The problem at this site was one of mixed chemistry on a small helical surface. A greasy strip made by I9, L21, L22 and I25 of the target had to be covered by nonpolar side chains, yet it was ringed by groups with other demands: positive R6 and K32, negative E14, and the polar, partly exposed N26, N27, Y28 and N38. A binder had to bury the strip without leaving those neighbors poorly matched.

The target was region 4 of the Leptospira sigma-70 factor, the part of sigma that recognizes the promoter's -35 element. The binder was a nanobody, whose three loops (CDR1, CDR2 and CDR3) do most of the contacting. Residues are numbered sequentially along each chain. Structures and binding effects alike were computed from models, and none has been tested at the bench.

Target sequence: MEDELREIISSLPEPEKSIILLKEINNYTLEKTSQALNISSRTVSRKLLKALDLLREELERKKVVL
Starting binder sequence: QVQLQESGGGLVQAGGSLRLSCAASGSTSSVILVGWYRQAPGKEREQVAGIHSDGTTNYADSVKGRFTISRDNDTVYLQMNSLKPEDTAVYYCAAHTFSFSGSSGDNVYWGQGTQVTVSS

Backbone model:
Amino acid sequence: MEDELREIISSLPEPEKSIILLKEINNYTLEKTSQALNISSRTVSRKLLKALDLLREELERKKVVL
Amino acid sequence: QVQLQESGGGLVQAGGSLRLSCAASGSTSSVILVGWYRQAPGKEREQVAGIHSDGTTNYADSVKGRFTISRDNDTVYLQMNSLKPEDTAVYYCAAHTFSFSGSSGDNVYWGQGTQVTVSS
Repeated sequence: MEDELREIISSLPEPEKSIILLKEINNYTLEKTSQALNISSRTVSRKLLKALDLLREELERKKVVL
Repeated sequence: QVQLQESGGGLVQAGGSLRLSCAASGSTSSVILVGWYRQAPGKEREQVAGIHSDGTTNYADSVKGRFTISRDNDTVYLQMNSLKPEDTAVYYCAAHTFSFSGSSGDNVYWGQGTQVTVSS
């Protein structure tokens, strides 16, 4: 599980990869993430949702257990 | 832990160029993004350029076409061309790190800063 998740996250395009890592894993606020990536908070939110959808689809496609 | 050392600041005439360096040491494999930030007196610190571990870059609109961020191993550079008096500030590099171990502490490390002064 952790190795598959790490591999899938590593394959995501930027900035979606960094958004997941900073916002969801490191618990950065939306504002801190926005500042670090030089994109608006609205754009961070939109791209985070897209990145989470991509992650979910890839996990389902690979039948990841645990 | 990541330690950052900036260098390359100084005094330059408007229209001139400077190259800043940010040498990283320590647990550098955990770095996912390095950004250059600047803070002028009386202003908030702002991000001017960033470089991701895959080499993807971003720039603030105020520096696009004039500044170039790049990386060679553990050293990140900011090439600043066509400098304007408005670029006068203390410049900082920051390393954003990541660990799957779930550490929720501060995952950003800052250098000491280097002064850039652009005279007209």

In the starting model, binder I32 (CDR1) covered L21 and L22, while F98 and F100 (CDR3) covered L21, I25, R6 and I9. Binder H52 (CDR2) hydrogen-bonded to E14 and S18, and D106 (CDR3) formed a salt bridge with K32. Binder D54 (CDR2) sat near E14, which carries the same negative charge. This was the first parent sequence.

Mutant 1: D54R + H96Y

Two loops changed together, D54R in CDR2 and H96Y in CDR3. The mutant was predicted to bind far worse, so the parent sequence was kept. D54 had been near the like-charged E14, and H96 had hydrogen-bonded to Y28 while covering Y28 and A36. Arginine could in principle have paired with E14, but the model gave no trustworthy placement for either new side chain. The contacts therefore don't explain the loss, and the two swaps can't be separated.

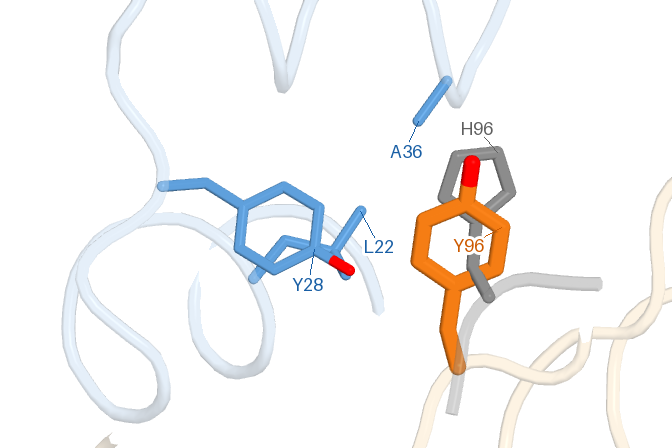
Close-up of H96Y with target residues L22, Y28 and A36; the old side chain is gray, the new one orange and the target blue. Each close-up shows one of several predicted models, with close polar atoms joined by dashes; the text goes by what most predictions agree on, which may be fewer bonds.

Mutant 2: D54E

This swap lengthened the acidic side chain at position 54 of CDR2. A large predicted loss followed, and the parent sequence stood. Before the change, D54 lay close to target E14, an apparently unfavorable pairing of like charges. E54 kept that charge and added length, but it had no reliable modeled position. Since charge was unchanged, the extra length may be what mattered, though no contact shows how.

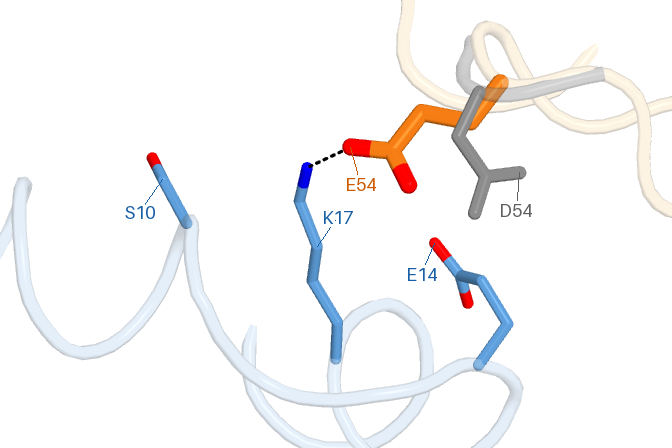
Close-up of D54E with target residues S10, E14 and K17.

Mutant 3: F98V

Here a large aromatic side chain in CDR3 gave way to a small branched one. Predicted binding was far stronger, and F98V entered the parent sequence. V98 still covered L21 and I25, as F98 had. The neighboring binder residue F100 now reached L21 and I25 as well. A likely reason is size: the smaller valine left room for F100 to share the greasy strip.

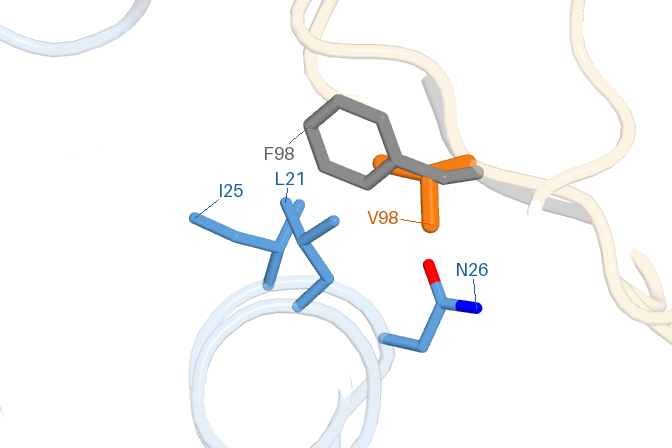
Close-up of F98V with target residues L21, I25 and N26.

Mutant 4: I32V

The swap trimmed a nonpolar side chain in CDR1. It ranked worse than its parent sequence and was not carried forward. I32 had covered both L21 and L22, whereas V32 kept only L21. Binder H96 also lost its contact with L22. Valine is nonpolar too, but smaller, so reduced coverage of L22 is the probable cause of the predicted loss.

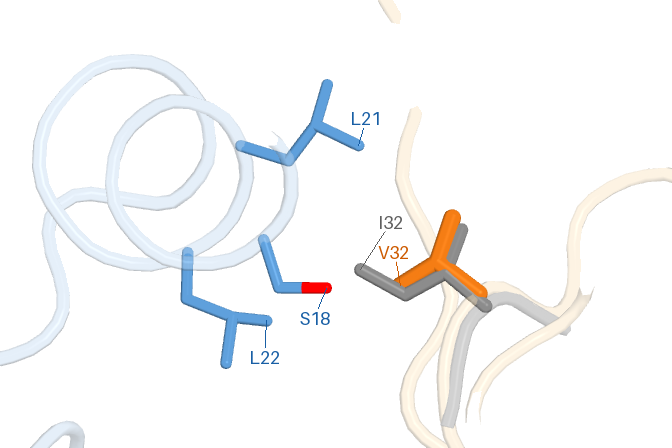
Close-up of I32V with target residues S18, L21 and L22.

Mutant 5: F100W + V108E

Both swaps were in CDR3: a larger aromatic at 100, and an acid in place of a nonpolar residue at 108. The pair was predicted to stabilize the complex, a plain gain, and both became part of the parent sequence. F100 had covered R6, L21 and I25; W100 kept these and added I9. V108 had rested against Y28, while E108 formed a salt bridge with K32.

Elsewhere, the hydrogen bonds from binder Q47 and N58 to N38 were lost, while the backbones of Y59 and N107 bonded to N38 and Y28. Wider nonpolar coverage and the new charge pairing both suit the site, but the gain can't be divided between them.

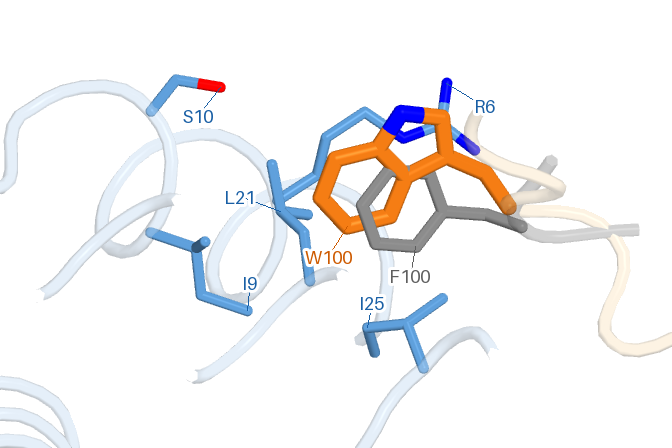
Close-up of F100W with target residues R6, I9, S10, L21 and I25.

Mutant 6: I32G + T97V

I32G removed a whole side chain from CDR1, and T97V replaced a polar residue with a nonpolar one in CDR3. The mutant ranked far worse, leaving the parent sequence unchanged. I32 had covered L21 and L22, and T97 had used its backbone to hydrogen-bond to N26. Neither replacement was placed with confidence. Glycine has no side chain with which to cover leucines, which probably contributed, but the share due to T97V is unknown.

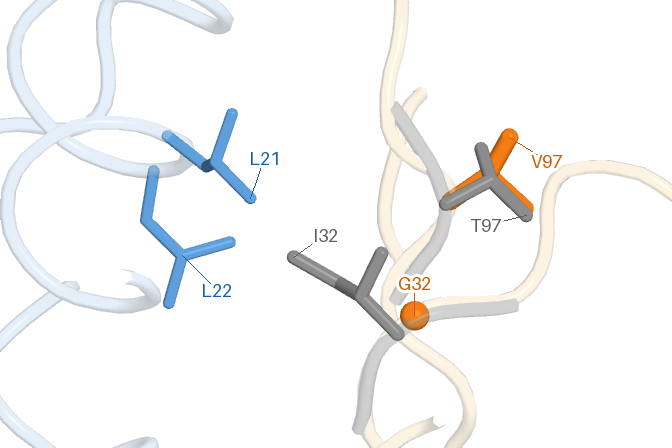
Close-up of I32G + T97V with target residues L21 and L22.

Mutant 7: Y59H + T97P

Y59H changed one ring for another in CDR2, and T97P put a proline into CDR3. Together they were predicted to bind better, and both were carried forward. At each position the visible contact was a backbone hydrogen bond, to N38 from 59 and to N26 from 97, and each survived its swap.

The differences lay further along CDR3. Binder S103 now rested on N26, and the backbone of G105 bonded to N26 and K32, although N107 lost its backbone bond to Y28. Proline is stiffer than threonine and may have favored this loop arrangement, but Y59H came with it, so neither swap earns sole credit.

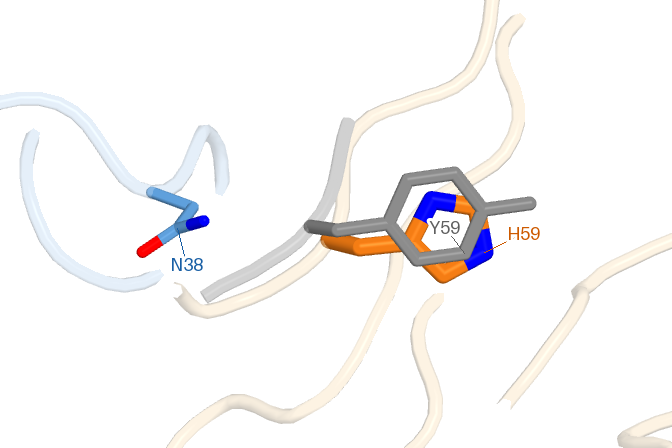
Close-up of Y59H with target residue N38.

Mutant 8: V98F + W100F

This mutant put phenylalanine at both CDR3 positions that covered the greasy strip. Predicted binding was far weaker, and V98 and W100 were retained. V98 had touched L21 and I25, but F98 kept only L21. W100 had spanned R6, I9, L21 and I25, but F100 kept only R6 and I25. The contacts of S103 with N26, and the backbone bond between G105 and N26, also disappeared. The bulkier residue at 98 probably fitted poorly beside another aromatic, though the two swaps weren't tested apart here.

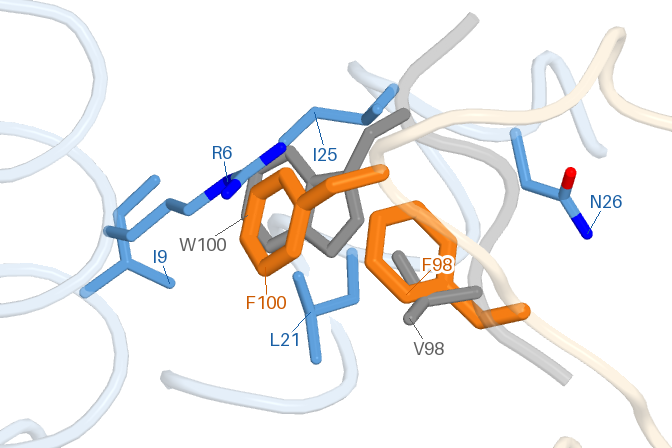
Close-up of V98F + W100F with target residues R6, I9, L21, I25 and N26.

Mutant 9: G105N

A side chain was added where CDR3 had none. The result was a predicted loss, and the parent sequence kept its glycine. The G105 backbone had hydrogen-bonded to N26 and K32. N105 made only slight contact with N26 and N27, and binder S103 lost its hold on N26. Asparagine is polar, as are these neighbors, so its added bulk is the more likely difficulty.

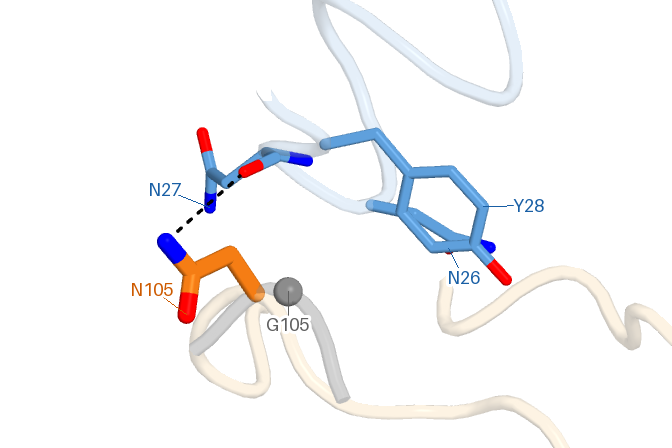
Close-up of G105N with target residues N26, N27 and Y28.

Mutant 10: H52R

This swap placed a longer, positively charged side chain in CDR2, facing E14. It ranked worse, and H52 stayed in the parent sequence. R52 did form a salt bridge with E14 and rested against it. In exchange, the hydrogen bonds H52 had made to E14 and S18 were gone, and binder T56 no longer touched E14. One new charge pairing apparently didn't repay the loss of that shared polar network.

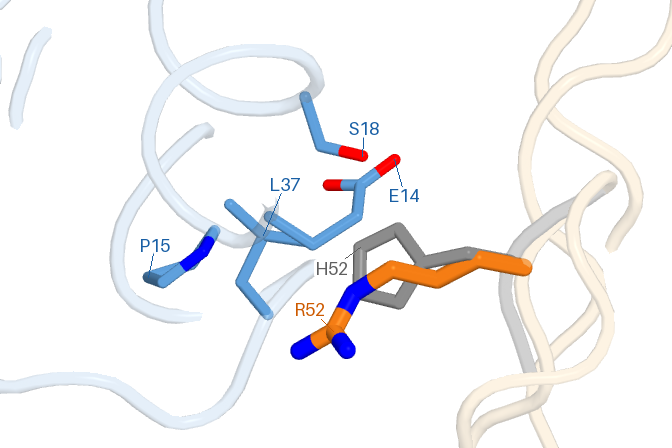
Close-up of H52R with target residues E14, P15, S18 and L37.

Mutant 11: I32V + W100P

I32V shortened the CDR1 side chain again, while W100P removed the large aromatic from CDR3. The complex was predicted to be strongly destabilized, and neither swap was kept. V32 touched both L21 and L22 this time. P100, however, kept only I25 out of the R6, I9, L21 and I25 surface that W100 had covered.

Binder Y37 and Q47 picked up contacts with A36 and N38, but Q47 left Q35, the H59 backbone lost N38, and S103 lost its bond to the N26 backbone. The smaller nonpolar surface at 100 is a likely contributor, with the effect of I32V mixed in.

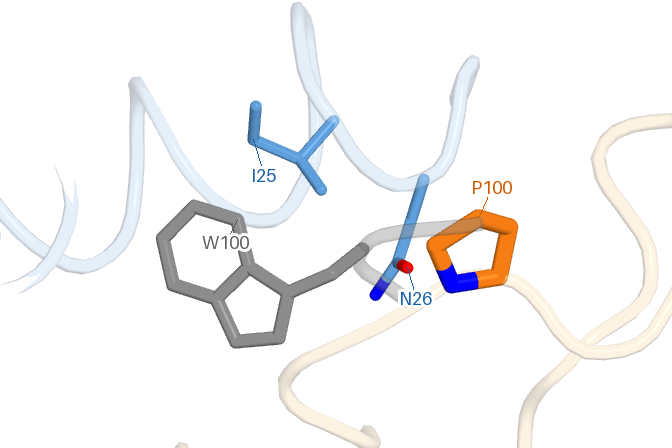
Close-up of W100P with target residues I25 and N26, the old binder laid onto the new pose.

Mutant 12: S104D

A small polar residue in CDR3 became an acid. The mutant was predicted to bind worse, and S104 was retained. S104 had only grazed N26 and N27, and D104 made no lasting contact at all. The changes appeared in its neighbors: E108 gained contact with K32, but V98 lost I25 and S103 lost N26. These losses fit the poorer ranking, but they don't show why an acid at 104 would cause them.

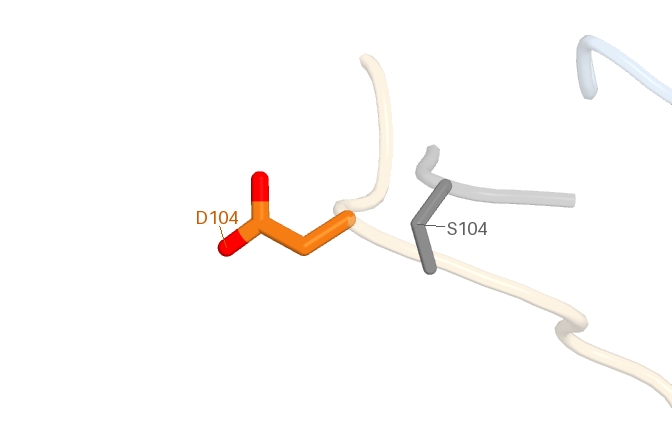
Close-up of S104D, with no target residue close enough to be drawn.

Mutant 13: N58K + S103Q

N58K added a positive charge in CDR2, and S103Q lengthened a polar side chain in CDR3. Their combination ranked far worse, so the parent sequence remained in place. N58 had lain at the edge of A36, L37 and N38. S103 had been far more engaged: its side chain bonded to the N26 backbone, its own backbone bonded to N27, and it rested on N26. Neither new residue had a dependable modeled position, so the contacts don't reveal which swap did the damage.

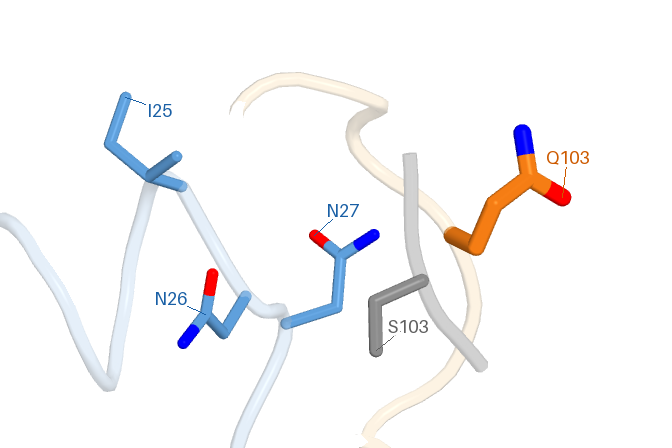
Close-up of S103Q with target residues I25, N26 and N27.

Mutant 14: S103N + D106Q

Both CDR3 swaps kept polar side chains, but D106Q gave up a negative charge. A large predicted loss resulted, and both original residues stayed. The contacts of S103 with N26 and N27 vanished, as did the salt bridge between D106 and K32. The backbone bond from G105 to N26 and that from H59 to N38 went too. Losing the charge opposite K32 probably hurt, but S103N changed at the same time.

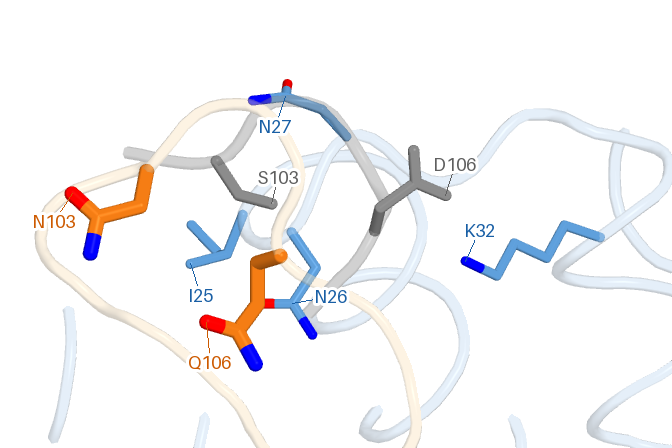
Close-up of S103N + D106Q with target residues I25, N26, N27 and K32.

Mutant 15: N107L

This swap traded a polar CDR3 side chain for a nonpolar one of similar size. It brought a predicted loss, and N107 was kept. N107 had hydrogen-bonded to N26 and rested against it. L107 still touched N26 and added Y28, but it could not replace the hydrogen bond. S103 also lost its bond to the N26 backbone, and H59 its bond to N38. The likely reason is polarity: leucine offers N26 no hydrogen-bonding group.

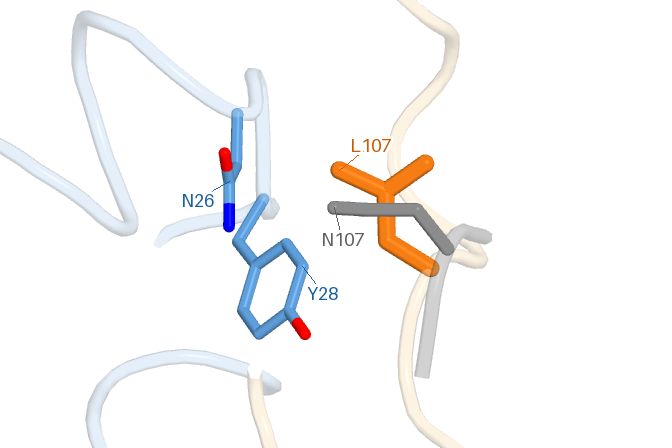
Close-up of N107L with target residues N26 and Y28.

Mutant 16: N58D + S103V

N58D introduced an acid in CDR2, and S103V a nonpolar side chain in CDR3. The pair was predicted to bind far worse, and the parent sequence was unchanged. Neither D58 nor V103 held a stable contact with the target. S103's bonds to N26 and N27 were lost, along with the G105 backbone bond to N26. Y37 and Q47 gained contacts around A36 and N38 without rescuing the ranking. Valine's side chain cannot hydrogen-bond as serine's did, a plausible part of the loss, though N58D may share it.

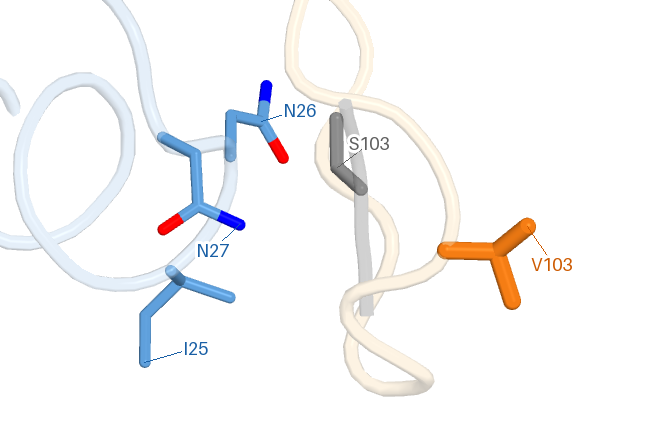
Close-up of S103V with target residues I25, N26 and N27.

Mutant 17: W100E

The large aromatic in CDR3 was replaced by an acid, with nothing else altered. Predicted binding fell sharply, and W100 remained. E100 formed a salt bridge with R6, but the contacts with I9, L21 and I25 were gone. A charged side chain is a poor match for that greasy surface, and the pairing with R6 evidently didn't make up for it in the model.

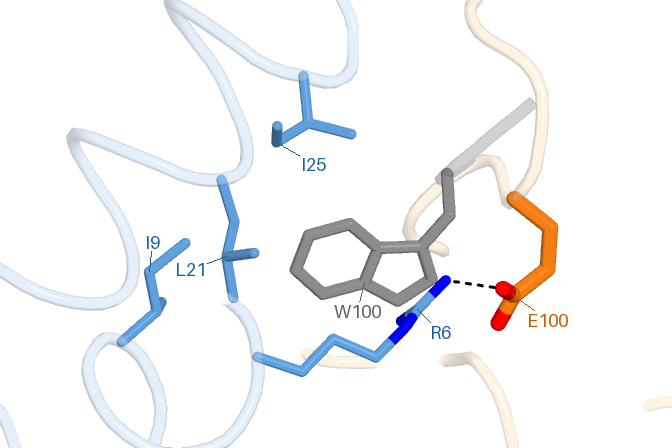
Close-up of W100E with target residues R6, I9, L21 and I25.

Mutant 18: H52N + S103M

H52N placed a smaller polar side chain in CDR2, and S103M a longer, nonpolar one in CDR3. The mutant ranked far worse, and neither swap was adopted. N52 preserved the hydrogen bonds to E14 and S18, and I32, L33 and N58 gained contacts. M103, by contrast, held nothing steadily, and G105 lost its backbone bonds to N26 and K32. The visible damage was thus around 103, where methionine can't supply serine's hydrogen bond, but a hidden cost of H52N can't be excluded.

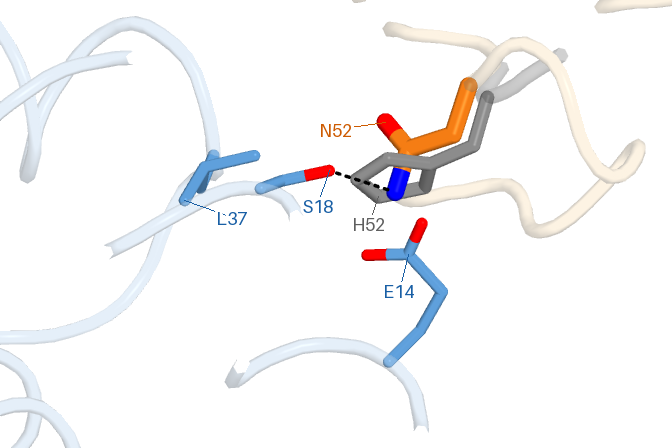
Close-up of H52N with target residues E14, S18 and L37.

Mutant 19: D54Y + W100F

D54Y put an uncharged aromatic in CDR2, and W100F a smaller aromatic in CDR3. Together they were predicted to weaken binding greatly, and the parent sequence was retained. D54 had been near E14, and W100 had covered R6, I9, L21 and I25. No dependable placement emerged for either replacement. Removing the like charge near E14 brought no visible benefit, and the contacts don't say which swap was more harmful.

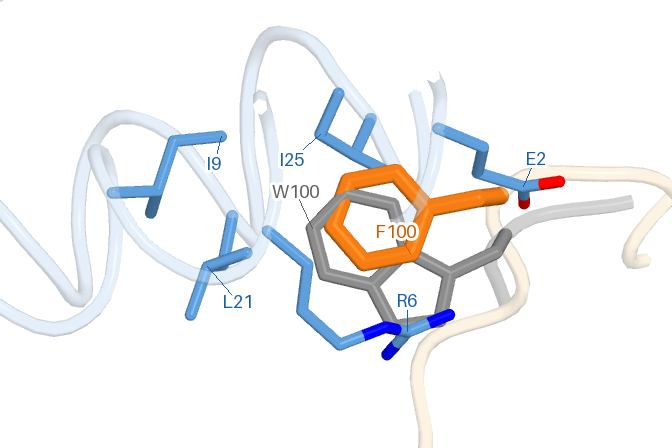
Close-up of W100F with target residues E2, R6, I9, L21 and I25.

The overall best

The best-ranked sequence was the one established by Y59H + T97P, which also carried F98V, F100W and V108E. It was predicted to bind far better than the starting binder.

Final binder sequence: QVQLQESGGGLVQAGGSLRLSCAASGSTSSVILVGWYRQAPGKEREQVAGIHSDGTTNHADSVKGRFTISRDNDTVYLQMNSLKPEDTAVYYCAAHPVSWSGSSGDNEYWGQGTQVTVSS

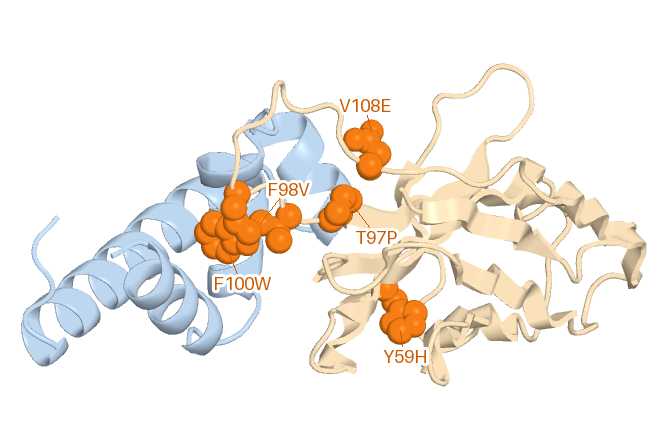
The whole final complex, target pale blue and binder pale orange, with the side chains that differ from the start as orange spheres.

What this target wants from a binder

The predictions favored a close nonpolar cover over I9, L21, L22 and I25. Position 98 called for a small branched side chain: F98V was a large gain on its own. Position 100 favored a broad aromatic, tryptophan. Glutamate alone was far worse there, and proline and phenylalanine fared badly in combinations. Position 32 favored isoleucine, since even valine alone cost something.

Around that core, polarity had to be matched. N107 suited N26 better than leucine did, and H52 suited E14 and S18 better than arginine. D106 and E108 both paired with K32, a sensible use of negative charge, although neither was tested alone. G105 was best left without a side chain. S103 appeared valuable for its bonds to N26 and N27, but every replacement there came with another swap. The benefits of H59 and P97 likewise remain joined.

The predictions advised against trading nonpolar cover for a single salt bridge, adding bulk at 98 or 105, or putting an acid at 104. They also favored leaving D54 alone, despite its like charge near E14: glutamate was far worse by itself, and arginine and tyrosine did no better in company. The contacts don't explain that preference, so it is best held as an observation rather than a rule.